Scientist: The target is an SMI1/KNR4 family protein from Pseudomonadota.

Target sequence: MSMIYTYANAPASAADIQAMCEQLGLPATCWLGGFWAAHNGAMLNDLVVIYATDDIAERNQTYDVGTSFPDHVSVGDDSGGRLILMPKSGAPRFHLLDAGDPFIEDADVFDSLEALVAYVVSED

Starting minibinder: RRLTRKERRELAAAAYAEIRASPDPSDVERLVEKYYDSDTLRRAALYDYERYPDLTAEELFARNFGPR

A model of the two together, with the target as the first chain:
Amino acid sequence: MSMIYTYANAPASAADIQAMCEQLGLPATCWLGGFWAAHNGAMLNDLVVIYATDDIAERNQTYDVGTSFPDHVSVGDDSGGRLILMPKSGAPRFHLLDAGDPFIEDADVFDSLEALVAYVVSED
Amino acid sequence: RRLTRKERRELAAAAYAEIRASPDPSDVERLVEKYYDSDTLRRAALYDYERYPDLTAEELFARNFGPR
């Protein structure tokens, strides 16, 4: 299955990527830094949102991610009440988890954005 | 209990129908609680309502559940 961009923003500047990765505690060379270098936020298949550099901090604060998951960052959501969490280590693991569930081990785990998008699209 | 994509789609449709019939931005928090039964999503809706006073009810709902 191919990912289809419902929208894809222009690339973020290297300076904006560096600043936000530093703020979030992520290495700038992580998957998200690469994603932002291509698209500063996007929506895939009308369902999966990846946050822009100027939205991600506020969305993480709003969902209280730092309290529930201090070693993860929400990089997006599925437009249906689930967060997409990645380790701050920069490991390319995507955890799809209900926003109200405080247990990371309940997440469905994917090793690529494409796999996560395919799963969300294919659900029942 | 994990919802299926069909169930999620049906909840979103029902919530949007109610939002469109009674478009008071202050009702979004209540409707999120009604349809999603999630304190985290309810609190997110409340924060967005307070933070974005110029958004319509539909726009506020779409911040967490996508445009329809």

All structures and outcomes here come from computation, not experiment.

What happens with R5Q, D48R and R51L in the binder?

Colleague: Predicted binding is greatly reduced, and no reliable pose emerges. Originally, R5 rests against target E123, while D48 and R51 form salt bridges with target R59 and E58, respectively. Losing those charge pairs may matter, but the three effects cannot be separated.

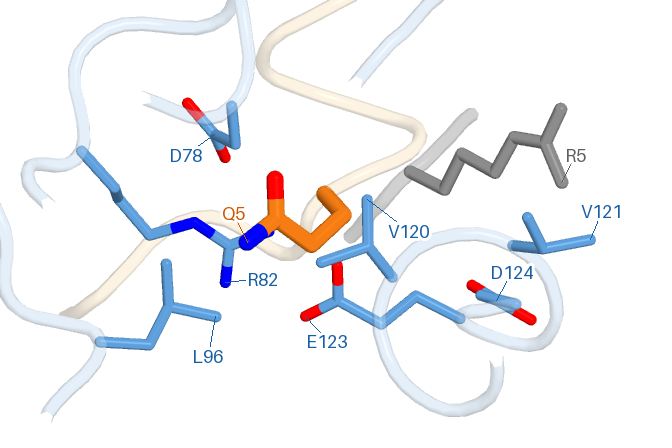
R5Q overlaid on the earlier pose near target R82 and E123, with the old side chain gray, the new orange and target residues blue. Dashes in these pictures mark polar contacts in a single prediction; the discussion ignores those that don't recur across predictions.

Scientist: What about L41M with N64Y?

Colleague: They come out far behind in the prediction, with the binder's placement uncertain. In the baseline, L41 touches target G81 and A99, and N64 hydrogen-bonds to target R59 and Y63. Tyrosine may be too bulky for that polar site.

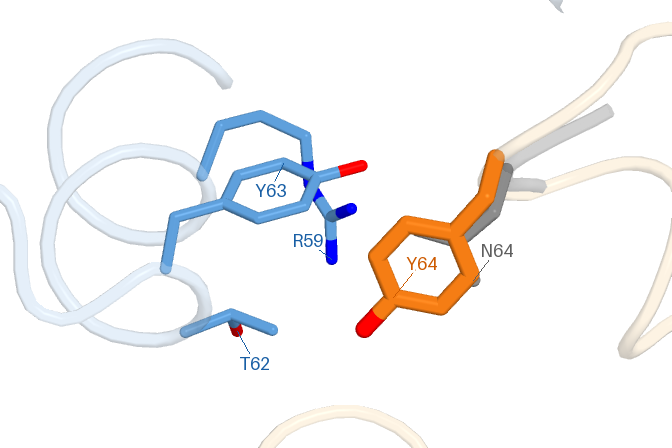
N64Y beside target R59, T62 and Y63.

Scientist: And L46I, Y47K and F65Y together?

Colleague: Predicted binding is improved, making this the baseline. Y47 only leans on target T62. Lysine keeps that contact, hydrogen-bonds to the backbone of target Q61 and T62, and pairs its positive charge with target D64. Position 65 extends its packing from target G80 to S79, while 46 makes no consistent contact either way.

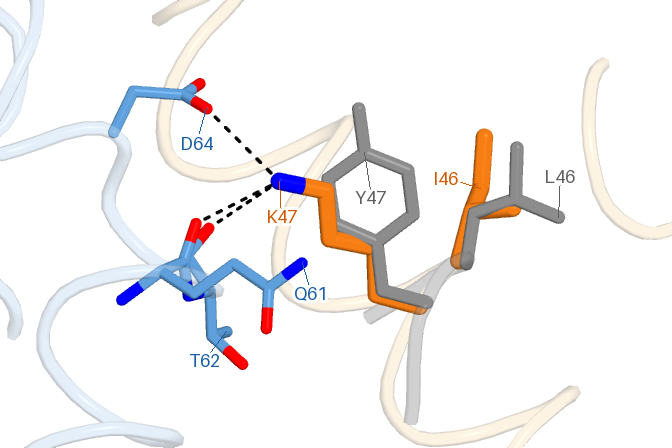
Y47K and L46I with target Q61, T62 and D64.

Scientist: What does N64S do alone?

Colleague: It is expected to help, and is kept. Serine preserves asparagine's hydrogen bonds to target R59 and Y63, and neighboring binder R63 gains packing and a backbone hydrogen bond with R59. A shorter side chain may let this helix settle closer.

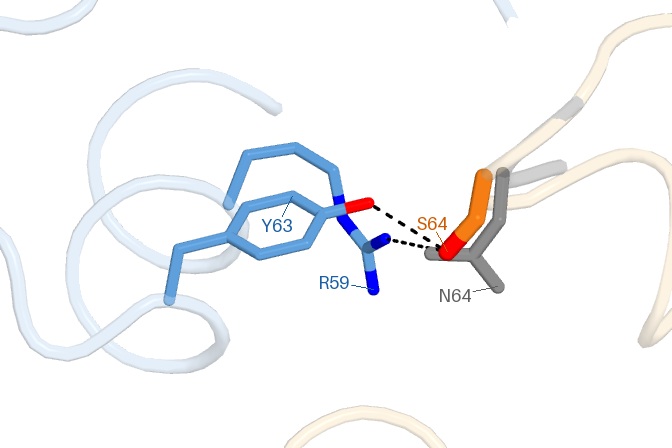
N64S beside target R59 and Y63.

Scientist: Next comes F61V with P67R.

Colleague: Predicted affinity is higher, so both join the baseline. Neither new residue steadily touches the target, and proline's contact with target M43 disappears, so the contacts offer no clear explanation.

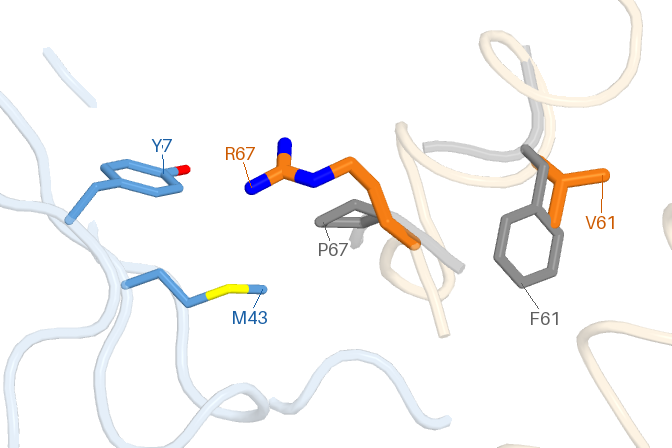
P67R and F61V with target Y7 and M43.

Scientist: How do R8Q and L41G fare?

Colleague: They are expected to hurt badly, leaving no dependable pose. R8 normally hydrogen-bonds to the backbone of target G80, and L41 sits against target G81 and A99. Glutamine has less reach, and glycine may loosen the binder's third helix.

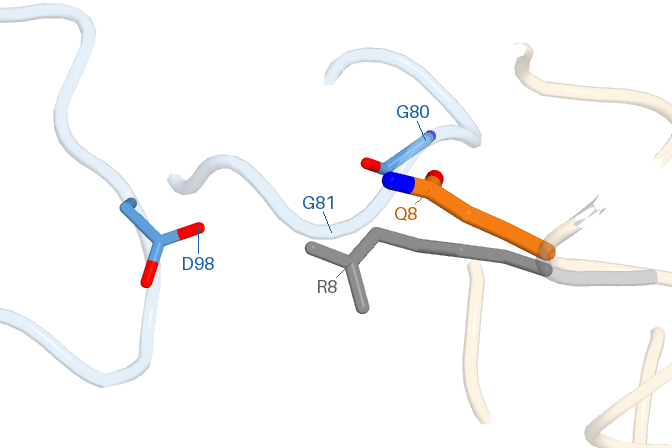
R8Q near target G80, G81 and D98.

Scientist: What about T40V and R63I?

Colleague: Predicted binding is essentially unchanged, and the baseline stays. Valine keeps threonine's packing against target Y63 and A99 and adds G100, but cannot hydrogen-bond to the A99 backbone. Isoleucine gives up arginine's salt bridges to target D55 and E58. Extra packing might offset the polar losses.

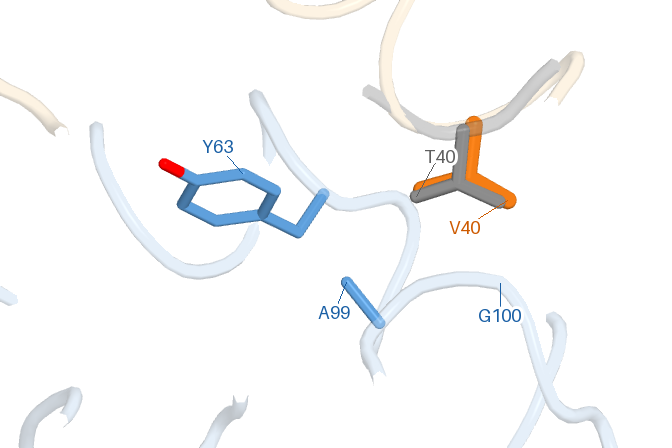
T40V against target Y63, A99 and G100.

Scientist: And the loop substitutions S22A and Y36F?

Colleague: This step comes out ahead in the prediction and is carried forward. Neither position holds a target contact before or after. An effect on the binder's own fold is possible, but the interface does not explain the gain.

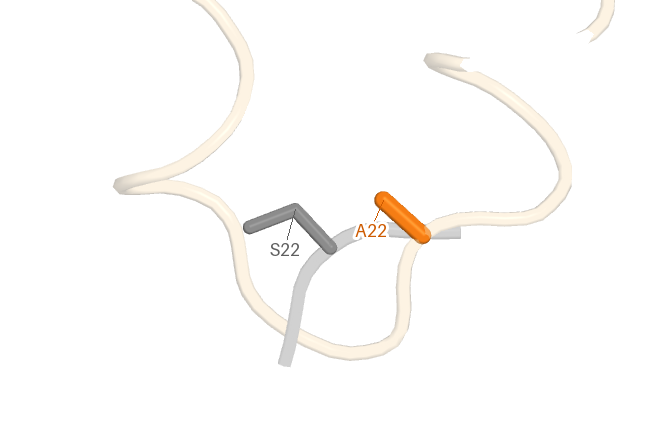
S22A, with no target residue close enough to draw.

Scientist: What follows from R2E with R43Q?

Colleague: Predicted affinity is much lower. R2 loses its salt bridge to target D98, and R43 its bridge to target D64. Binder K47 also lets go of D64, suggesting that this acidic site favors positive partners.

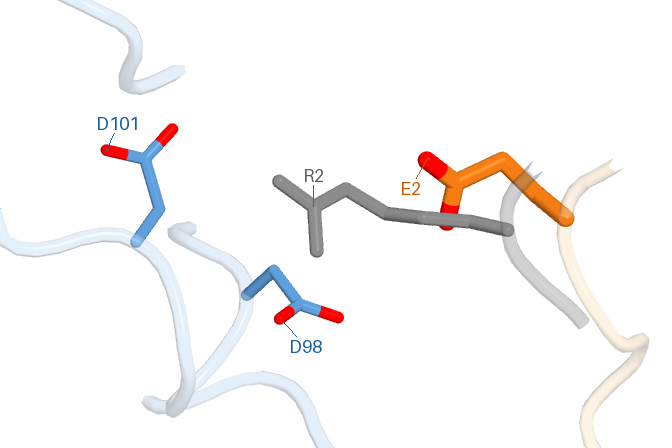
R2E near target D98 and D101.

Scientist: Suppose Y65F restores the original phenylalanine.

Colleague: Predicted binding is sharply reduced. The ring still meets target G80 and adds G81, but binder R8 loses its hydrogen bond to G80, and binder R68 its salt bridge to target D46. Only a hydroxyl is removed, so it seems important, perhaps for positioning, though it shows no hydrogen bond to the target itself.

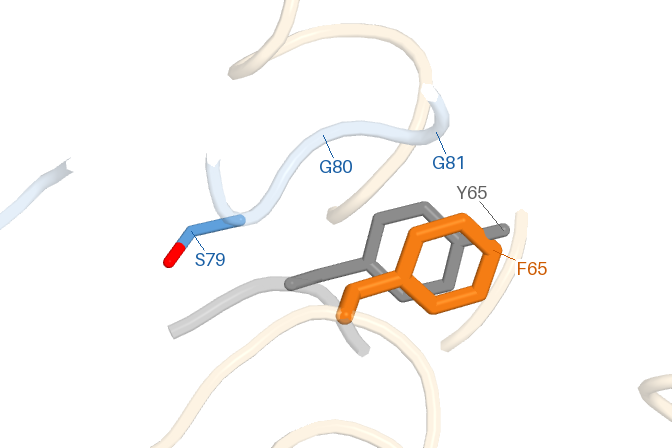
Y65F beside target S79, G80 and G81.

Scientist: How about T40V, A44Q and R63E?

Colleague: They fall far behind in the prediction, without a trustworthy pose. A44 fits against target T62 and Y63, where glutamine may crowd, and E63 could repel target D55 and E58, the arginine's partners. T40V seems a less likely cause, since it is tolerated alongside R63I.

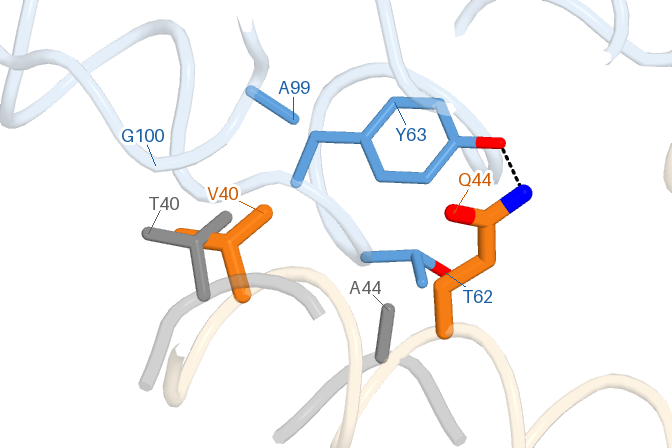
T40V and A44Q with target T62, Y63, A99 and G100.

Scientist: And R2I with R68K?

Colleague: Predicted affinity is about the same, so neither is kept. Lysine retains the salt bridge to target D46 and adds packing there. Isoleucine drops the bridge to target D98, which therefore looks dispensable in this combination.

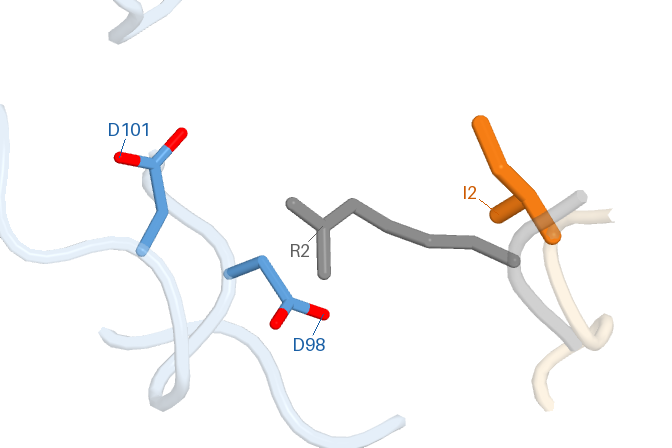
R2I near target D98 and D101.

Scientist: What do K6M and R51P do?

Colleague: The pair is expected to hurt greatly. Position 6 only grazes target D124 either way. Proline, however, removes R51's salt bridge to target E58 and hydrogen bonds to target Q61 and T62. It may also distort the third helix, making it the likelier cause.

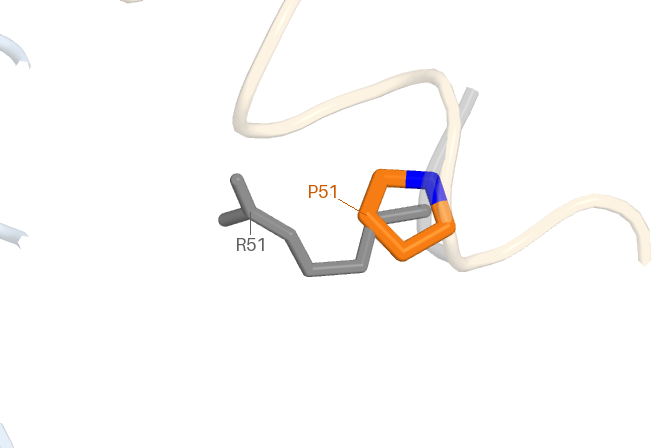
R51P with the old binder overlaid on the new pose and no target residue close enough to draw.

Scientist: Then K47E with Y52V?

Colleague: Predicted binding is heavily reduced. E47 hydrogen-bonds to target T62 but lacks lysine's bridge to target D64, which it may repel. Valine loses tyrosine's hydrogen bond and packing with target E58. Either loss could contribute.

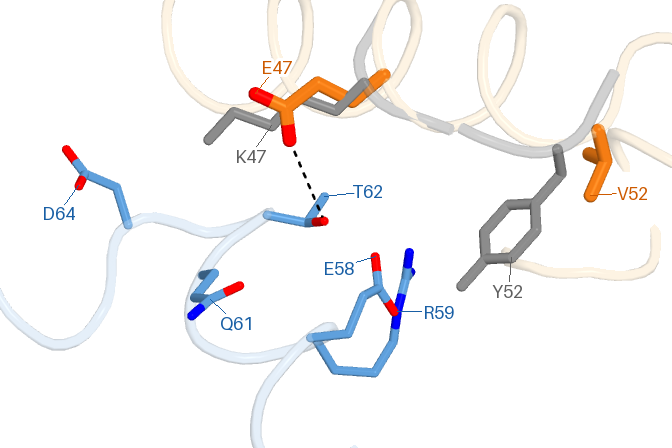
K47E and Y52V with target E58, T62 and D64.

Scientist: What if K47E comes with R2S instead?

Colleague: Predicted affinity is lower than the baseline's, though the drop is smaller. S2 leaves target D98, E47 merely brushes target Q61 and T62, and both binder bridges to target D64 vanish. Given the tolerance of R2I with R68K, the charge reversal is the stronger suspect.

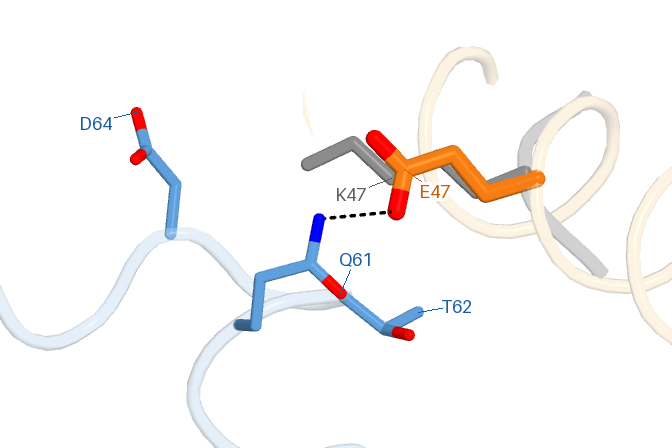
K47E beside target Q61, T62 and D64.

Scientist: How does the step with R51E, Y65F and G66R go?

Colleague: It comes out far behind in the prediction, with no settled pose. E51 would face target E58 with a like charge instead of a salt bridge, and R66 adds bulk where glycine skims target M43 and S79. Y65F is costly alone, so their share is unclear.

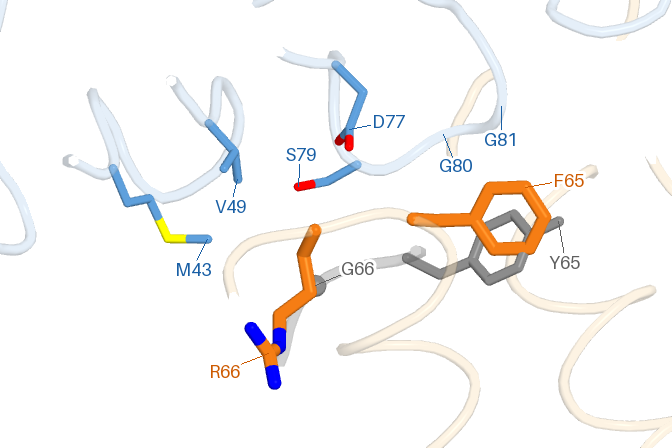
Y65F and G66R with target M43, S79 and G80.

Scientist: And T40S with R63D?

Colleague: Predicted binding is strongly reduced. Serine still touches target Y63 and A99, but its hydrogen bond moves from the A99 backbone to that of Y63. Aspartate loses arginine's contacts with target D55, E58 and R59. Since isoleucine is tolerated here alongside T40V, charge repulsion may matter more than the missing bridges.

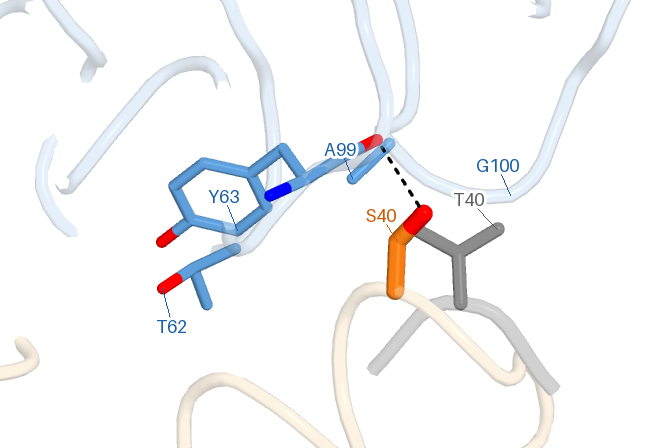
T40S with target T62, Y63, A99 and G100.

Scientist: Which design is best overall?

Colleague: The one carrying S22A, Y36F, L46I, Y47K, F61V, N64S, F65Y and P67R, whose predicted binding is greatly improved over the start.

Final sequence: RRLTRKERRELAAAAYAEIRAAPDPSDVERLVEKYFDSDTLRRAAIKDYERYPDLTAEELVARSYGRR

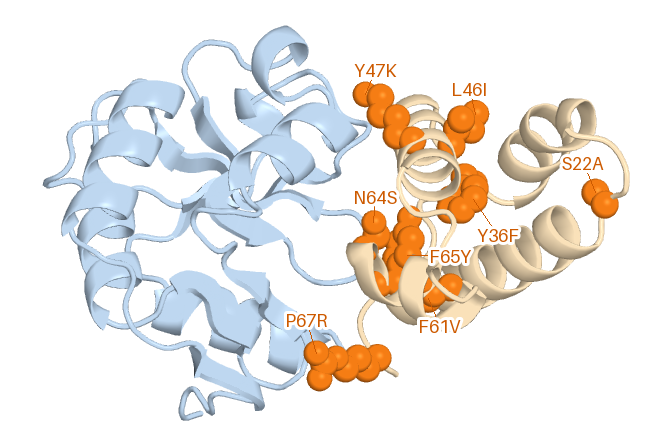
The final complex, with the target pale blue, the binder pale orange and side chains that differ from the start as orange spheres.

Scientist: So what does this target want from a binder?

Colleague: The predictions favor positive side chains facing its acidic surface: binder R43 and K47 at target D64, R51 at target E58, and R8 at target D98 and the G80 backbone. Binder D48 complements target R59, and Y52 adds a hydrogen bond to target E58.

They also favor small residues at binder 40, 44 and 64, around target Y63, and tyrosine at 65 against target G80. Only S64 and Y65 are supported by single substitutions; the rest is inferred from contacts and combined changes. Binder positions 2 and 63 appear to tolerate isoleucine. The changes to avoid are acidic residues at 47, 51 or 63, bulk at 44 or 64, phenylalanine at 65, and glycine or proline in the third helix.